# A nanobody against the β-strand face of a fungal ssDNA-binding protein

The nanobody covered a surface built mainly of β-strands, where exposed aliphatic and aromatic side chains lay beside polar and acidic ones. That surface belonged to a single-stranded DNA-binding protein from Dothideomycetes. All structures and binding changes here were computed, and none was confirmed by measurement.

Target sequence: MSFLLRPTLRTPALSATRAFSSTRASQLAKMTVVGRLGTAPEEVQVSGDRTLVRYVVGTNYGKGEKQKTSWFRVASFVEGAQKEYLLSVPKGSLLYVEADARMETYEDKETGAPRSNLSLIARNFDVLQRPRNESVETNDEGLVQEGSR

Starting nanobody: QVQLQESGGGLVQPGSSLRLSCAASGFTFEKYHMHWVRQAPGKGPEWVSIILAGSGATNYATSVKGRFSISRDNPSKTLYLQMNSLRPEDSAVYYCARRGRGGRFLAFFGRNPGYRGQGTQVTVSS

Here is the predicted structure of the unmutated complex.
Amino acid sequence: MSFLLRPTLRTPALSATRAFSSTRASQLAKMTVVGRLGTAPEEVQVSGDRTLVRYVVGTNYGKGEKQKTSWFRVASFVEGAQKEYLLSVPKGSLLYVEADARMETYEDKETGAPRSNLSLIARNFDVLQRPRNESVETNDEGLVQEGSR
Amino acid sequence: QVQLQESGGGLVQPGSSLRLSCAASGFTFEKYHMHWVRQAPGKGPEWVSIILAGSGATNYATSVKGRFSISRDNPSKTLYLQMNSLRPEDSAVYYCARRGRGGRFLAFFGRNPGYRGQGTQVTVSS
């Protein structure tokens, strides 16, 4: 699998006189991921009465003995029925995720060195396929999800 | 208005190949991820494949991976599914599909039906 990262560059505002127009591009970092759910989605309290759902999606790249998996941490702030649906998704399901991408930095507690990791904030997700031998469920869209061999 | 029209199905022997086409109109085709979904008699819809807008990255249901290939031609607004090594269990009506409303990518039946065509019948039998 492959996907493209396309950050949108911001055009600086002109500081010239009012006779000139200025153009601004929106800043954007988005990512689309299609991959297997590596953890059962977990609800986590983050502040006050706010919660989020966290999960990890894996994508494979390379071939044969050199095949590797990229793991992407995803956080979702869905509420209500969408949250309940997401929490019900079994590990191993093939997901489609649209997310905002962020590089978050923190300090390694053992070494004190700065570290960073990619964090995805989901805007949308869909379950494309559930694991084999999973019970059949009809989602709100009327799909019957069956595992493949 | 969104329109999708599938073609290329037929009756074939096991081991044969078919190429399905889907003509799209009424939306900016190249900006949407596109799917194939199939429905066998007496069963609900089964997702088959996706091709992403932009990158063109693809993914497949495990039952068809290695045998089926999804592709698109944005200038002609056409989606394709190349189906090789067909088996009797591949017999179904095949639909091309676009993301439905409400944030869901597929809504074939039920409360929020999505965008799909009329379907094209593929029958694999000896």

Numbering is sequential along each chain and follows no antibody scheme. Each candidate carried one mutation and was compared with its parent, the best design so far, called the incumbent.

## CDR3 and the strand around target D126

The first candidate carried R104D in CDR3, replacing an arginine that formed salt bridges with target D140 and E141. Predicted affinity was far higher, and it became the incumbent. In a shifted pose, the aspartate lay against target Y85 and hydrogen-bonded to it, while binder G103 and F105 paired backbone to backbone with target V127. This arrangement probably outweighed the lost salt bridges.

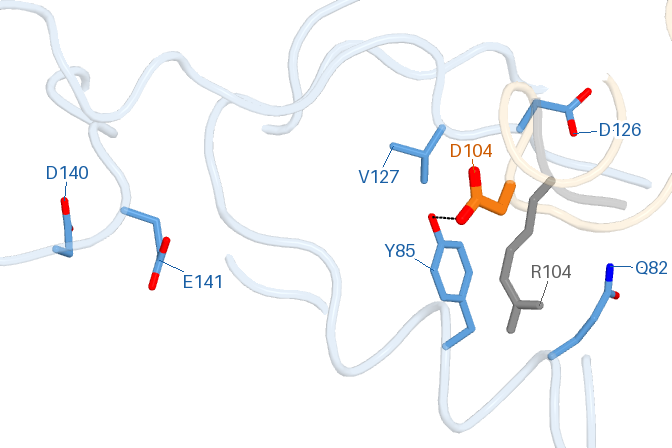
R104D, with the old side chain gray, the new one orange, and target Q82, Y85, D126, V127, D140 and E141 blue. Throughout, dashed lines are the polar contacts of just the one model drawn; the text goes by what most predictions agree on, which may be fewer bonds.

Binder R99 leaned on target Y96, hydrogen-bonded to N124 and formed a salt bridge with D126. R99H ranked better and was carried forward alongside R104D. The histidine rested against target Y96 and D126, hydrogen-bonding to the latter, and binder R101 now reached target N124. A compact polar ring may have fitted this space more comfortably than arginine.

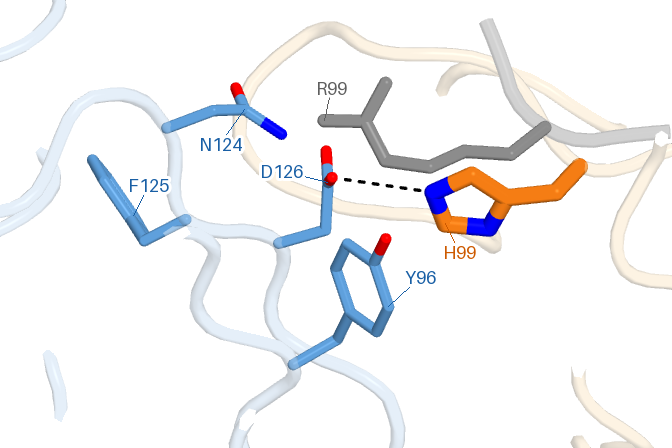
R99H beside target Y96, N124, F125 and D126.

D104L exchanged the aspartate bonded to target Y85 for a similarly sized hydrophobic residue. The candidate was predicted to bind far more weakly. The pose moved and the leucine only grazed target D126 and L128, suggesting that the polar link to Y85 had helped seat the loop.

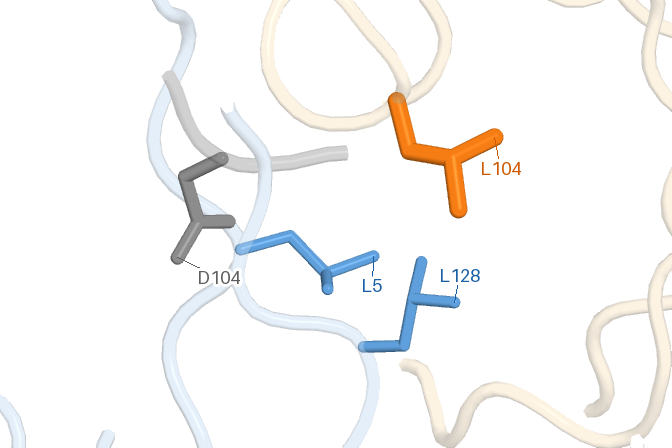
D104L with target L5 and L128, the old binder laid onto the new pose.

F105L removed a binder ring that lay on target L128, at a position whose backbone bonded to V127. It ranked worse. Leucine kept both interactions, and the shifted pose even added a salt bridge from binder D104 to target R130. Perhaps the smaller side chain covered L128 less well.

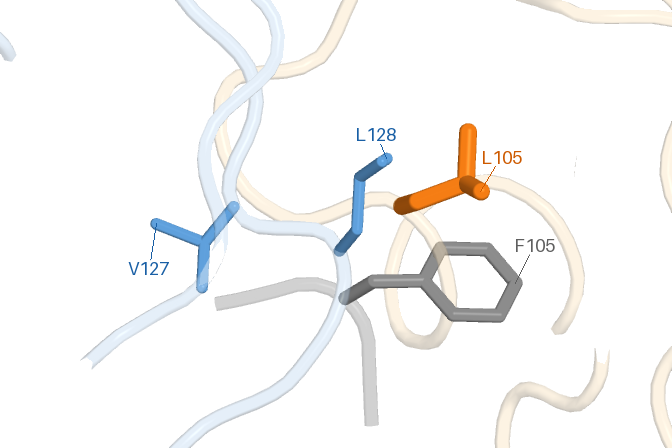
F105L beside target V127 and L128.

Binder G103 held target D126 and V127 through backbone hydrogen bonds. Giving it a side chain with G103S was predicted to be neutral, so the incumbent stood. Serine preserved those bonds, hydrogen-bonded to target Q82 and touched Y85 and F125, apparently without net benefit.

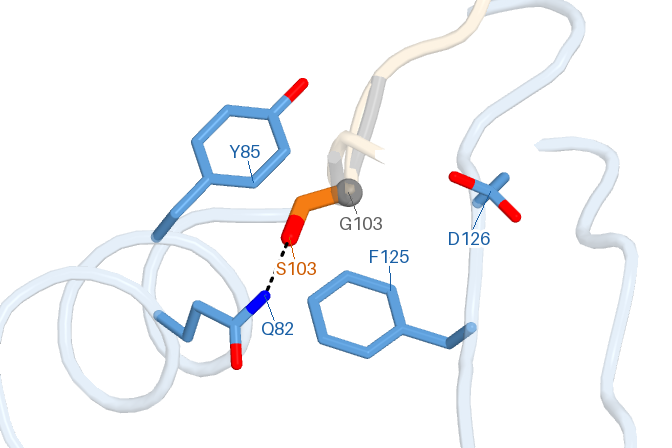
G103S among target Q82, Y85, F125 and D126.

F105Y added a hydroxyl to the binder ring over target L128. Predicted affinity was essentially unchanged, and phenylalanine was retained. Tyrosine made the same contacts with target V127 and L128, which, set beside the leucine result, suggested a preference for an aromatic ring.

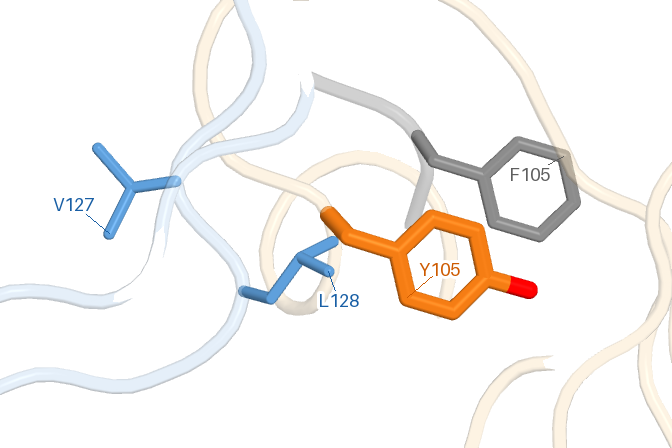
F105Y beside target V127 and L128.

## CDR1 and target Y96

In CDR1, H33D replaced a histidine that sat against target Y96 and hydrogen-bonded to it. The mutation was predicted to be strongly deleterious. Aspartate kept both kinds of contact, but the pose shifted, separating binder L52 from target Y96 and binder R101 from target N124. The ring's shape, or its lack of negative charge, probably mattered beyond the hydrogen bond.

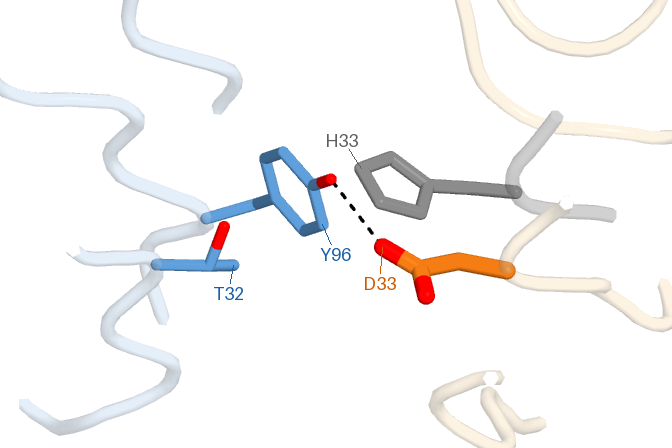
H33D with target T32 and Y96.

## Along the CDR3 loop

R101K swapped the binder arginine resting on target N124 for another long, positive side chain. It ranked about the same and was not adopted. Lysine still met N124 despite a change of pose, so the guanidinium group seemed dispensable.

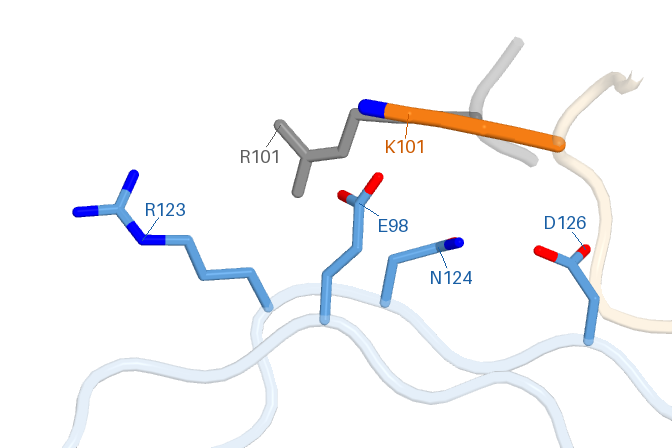
R101K near target E98, R123, N124 and D126.

Binder G102 made a backbone hydrogen bond to target D126. G102Y was predicted to diminish binding greatly. That bond survived in a shifted pose, and binder G103 gained a backbone bond to target F125, so the contacts did not explain the loss. The loop may have needed a conformation that glycine adopts more easily.

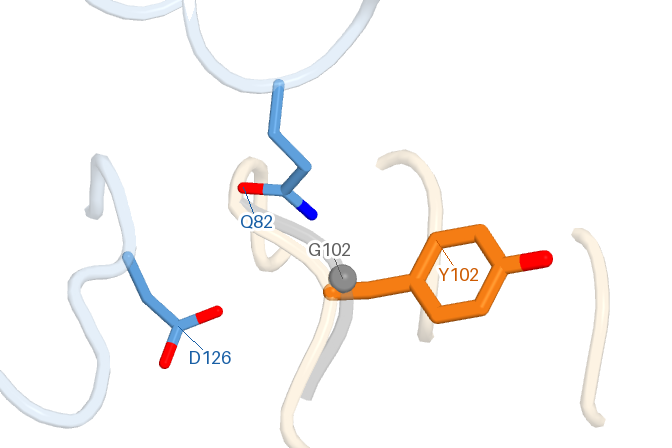
G102Y with target Q82 and D126.

D104F put an aromatic ring in place of the aspartate that engaged target Y85. Predicted affinity was much lower. Phenylalanine made only a backbone bond to target D126, and the repositioned binder lost contacts with target V34 and Q129. Like arginine and leucine, it apparently could not stand in for a short, acidic partner of Y85.

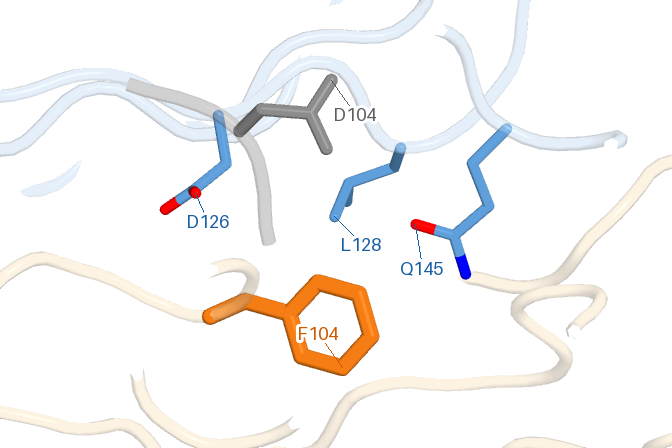
D104F with target D126, L128 and Q145, the old binder laid onto the new pose.

G103E introduced a long acidic side chain where the binder backbone bonded to target D126 and V127. This candidate was predicted to bind more weakly. Glutamate retained those bonds, hydrogen-bonded to target Q82 and lay against Q82, Y85 and F125. Since serine had been tolerated with similar contacts, the extra bulk or a partly buried charge was the likely cost.

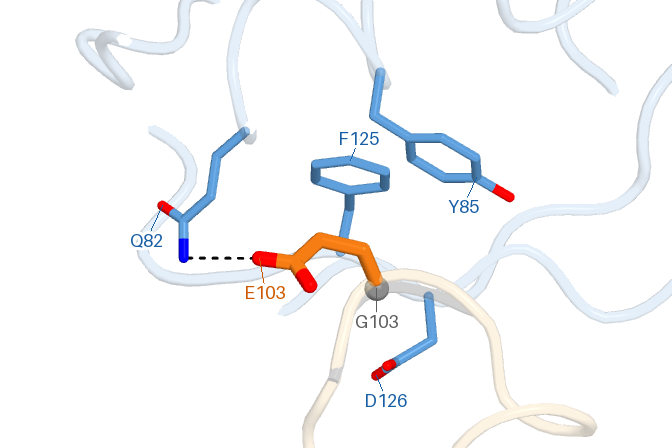
G103E among target Q82, Y85, F125 and D126.

Binder G100 only brushed target D126. With G100R, the design ranked far worse. Arginine made no closer contact, while the pose changed and binder L52 left target V34. The effect was presumably indirect, perhaps through the shape of CDR3.

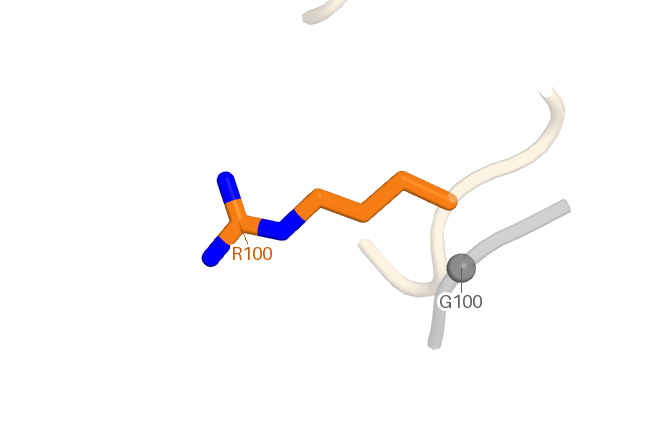
G100R, with no target residue close enough to be drawn.

## CDR2 and the patch around target V34

N59G removed a CDR2 side chain that lay across target V34 and L94. The mutation was predicted to diminish binding sharply. Glycine had no lasting contact with the target, and the pose moved. Although polar, asparagine seemed to have provided useful cover for this hydrophobic patch.

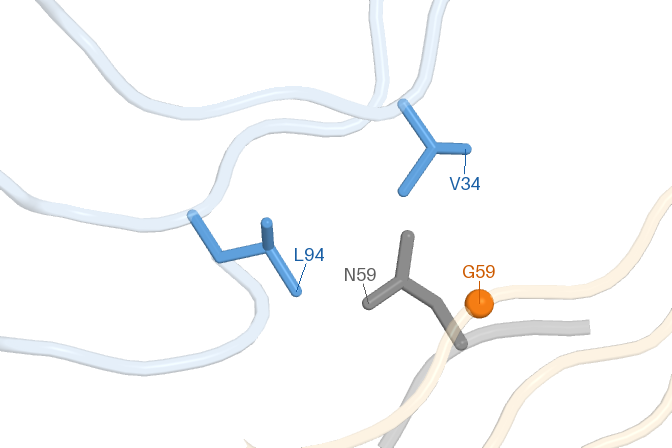
N59G beside target V34 and L94.

L52F enlarged the binder leucine nestled against target V34 and Y96. Predicted affinity was lower. The ring kept those neighbours and reached target T32, but in the altered pose binder I50 traded target L128 for Y96, and binder N59 lost target L94. The added bulk probably disturbed the surrounding fit.

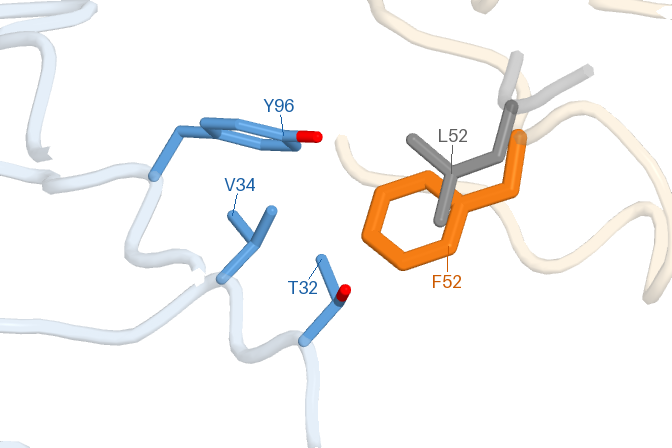
L52F with target T32, V34 and Y96.

## CDR3 on and off the target surface

F108Y altered a binder residue with no persistent target contact. It was predicted to be neutral and was not kept. The pose shifted, but tyrosine likewise found no steady partner, which probably left its hydroxyl little to contribute.

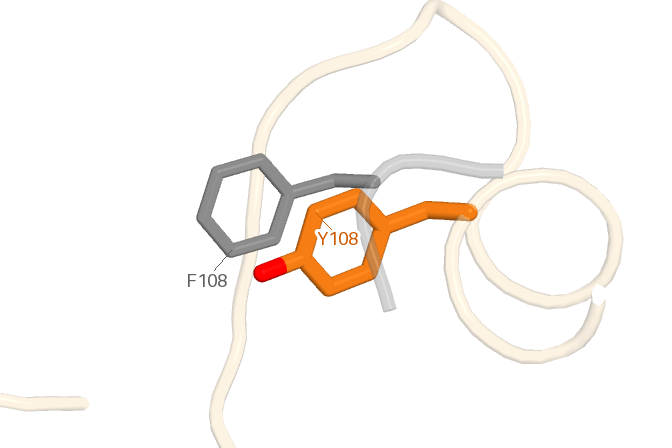
F108Y, with no target residue near enough to be shown.

R101Y replaced the charged binder side chain on target N124 with an aromatic one. It was predicted to bind about as tightly as the incumbent, which stayed. In a shifted pose, tyrosine touched target N124 and E98 and hydrogen-bonded to E98. With arginine, lysine and tyrosine all comparable, positive charge appeared unnecessary here.

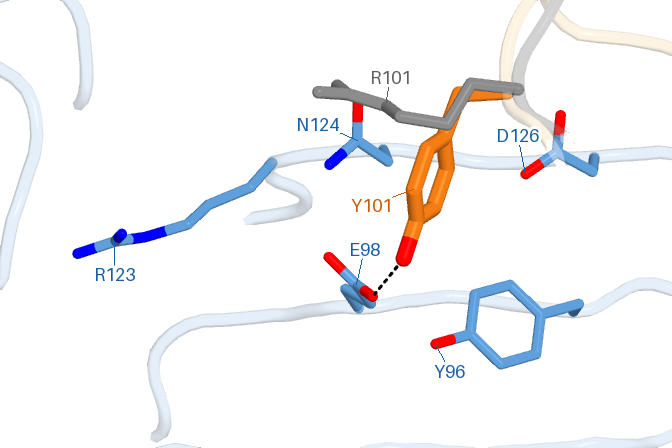
R101Y near target Y96, E98, R123, N124 and D126.

G102E placed a carboxylate on the binder residue whose backbone bonded to target D126. It ranked far worse. The complex could not be modelled reliably, so no new contacts could be read. Repulsion from D126 was possible, but the similar result with tyrosine pointed more toward a need for glycine.

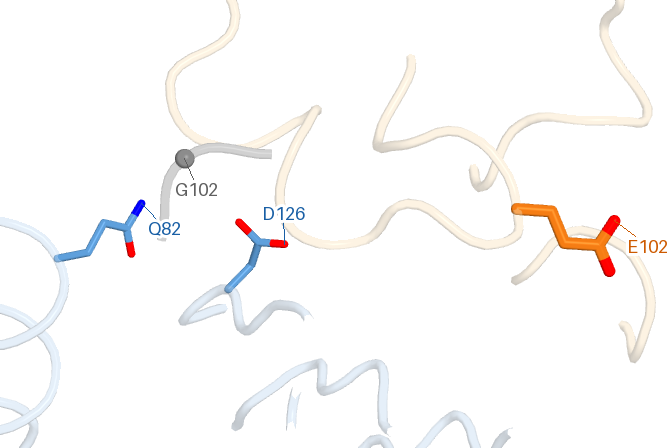
G102E with target Q82 and D126, the variant laid onto the earlier design's pose.

## The whole interface

The best design overall combined R104D and R99H. It ranked far better than the start, and its interface was predicted with confidence.

Final nanobody: QVQLQESGGGLVQPGSSLRLSCAASGFTFEKYHMHWVRQAPGKGPEWVSIILAGSGATNYATSVKGRFSISRDNPSKTLYLQMNSLRPEDSAVYYCARHGRGGDFLAFFGRNPGYRGQGTQVTVSS

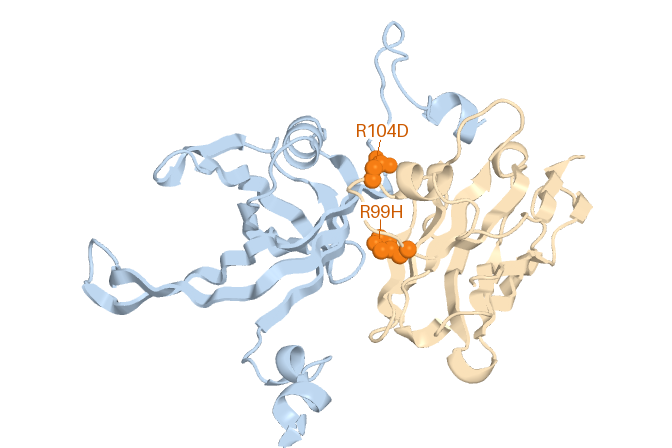
The final complex, with the target pale blue, the binder pale orange, and the side chains changed by R99H and R104D as orange spheres.

The predictions favored a CDR3 whose backbone ran along target D126 and V127. Its preferred side chains were aspartate at 104 for target Y85, histidine at 99 against target Y96 and D126, and an aromatic ring at 105 over target L128. Elsewhere they favored binder H33 on target Y96, with the moderately sized L52 and N59 covering target V34, L94 and Y96. Binder W47 and I50 also contacted target L128, but were never varied.

Binder positions 101 and 108 tolerated the substitutions tried, and 103 accepted serine. The predictions argued against replacing the glycines at 100 and 102 with larger residues, placing acids at 33 or 103, putting arginine or a hydrophobic residue at 104, enlarging 52, or trimming 59 or 105. Extra contacts alone did not raise predicted affinity, and keeping CDR3 seated along the target strand appeared to matter more.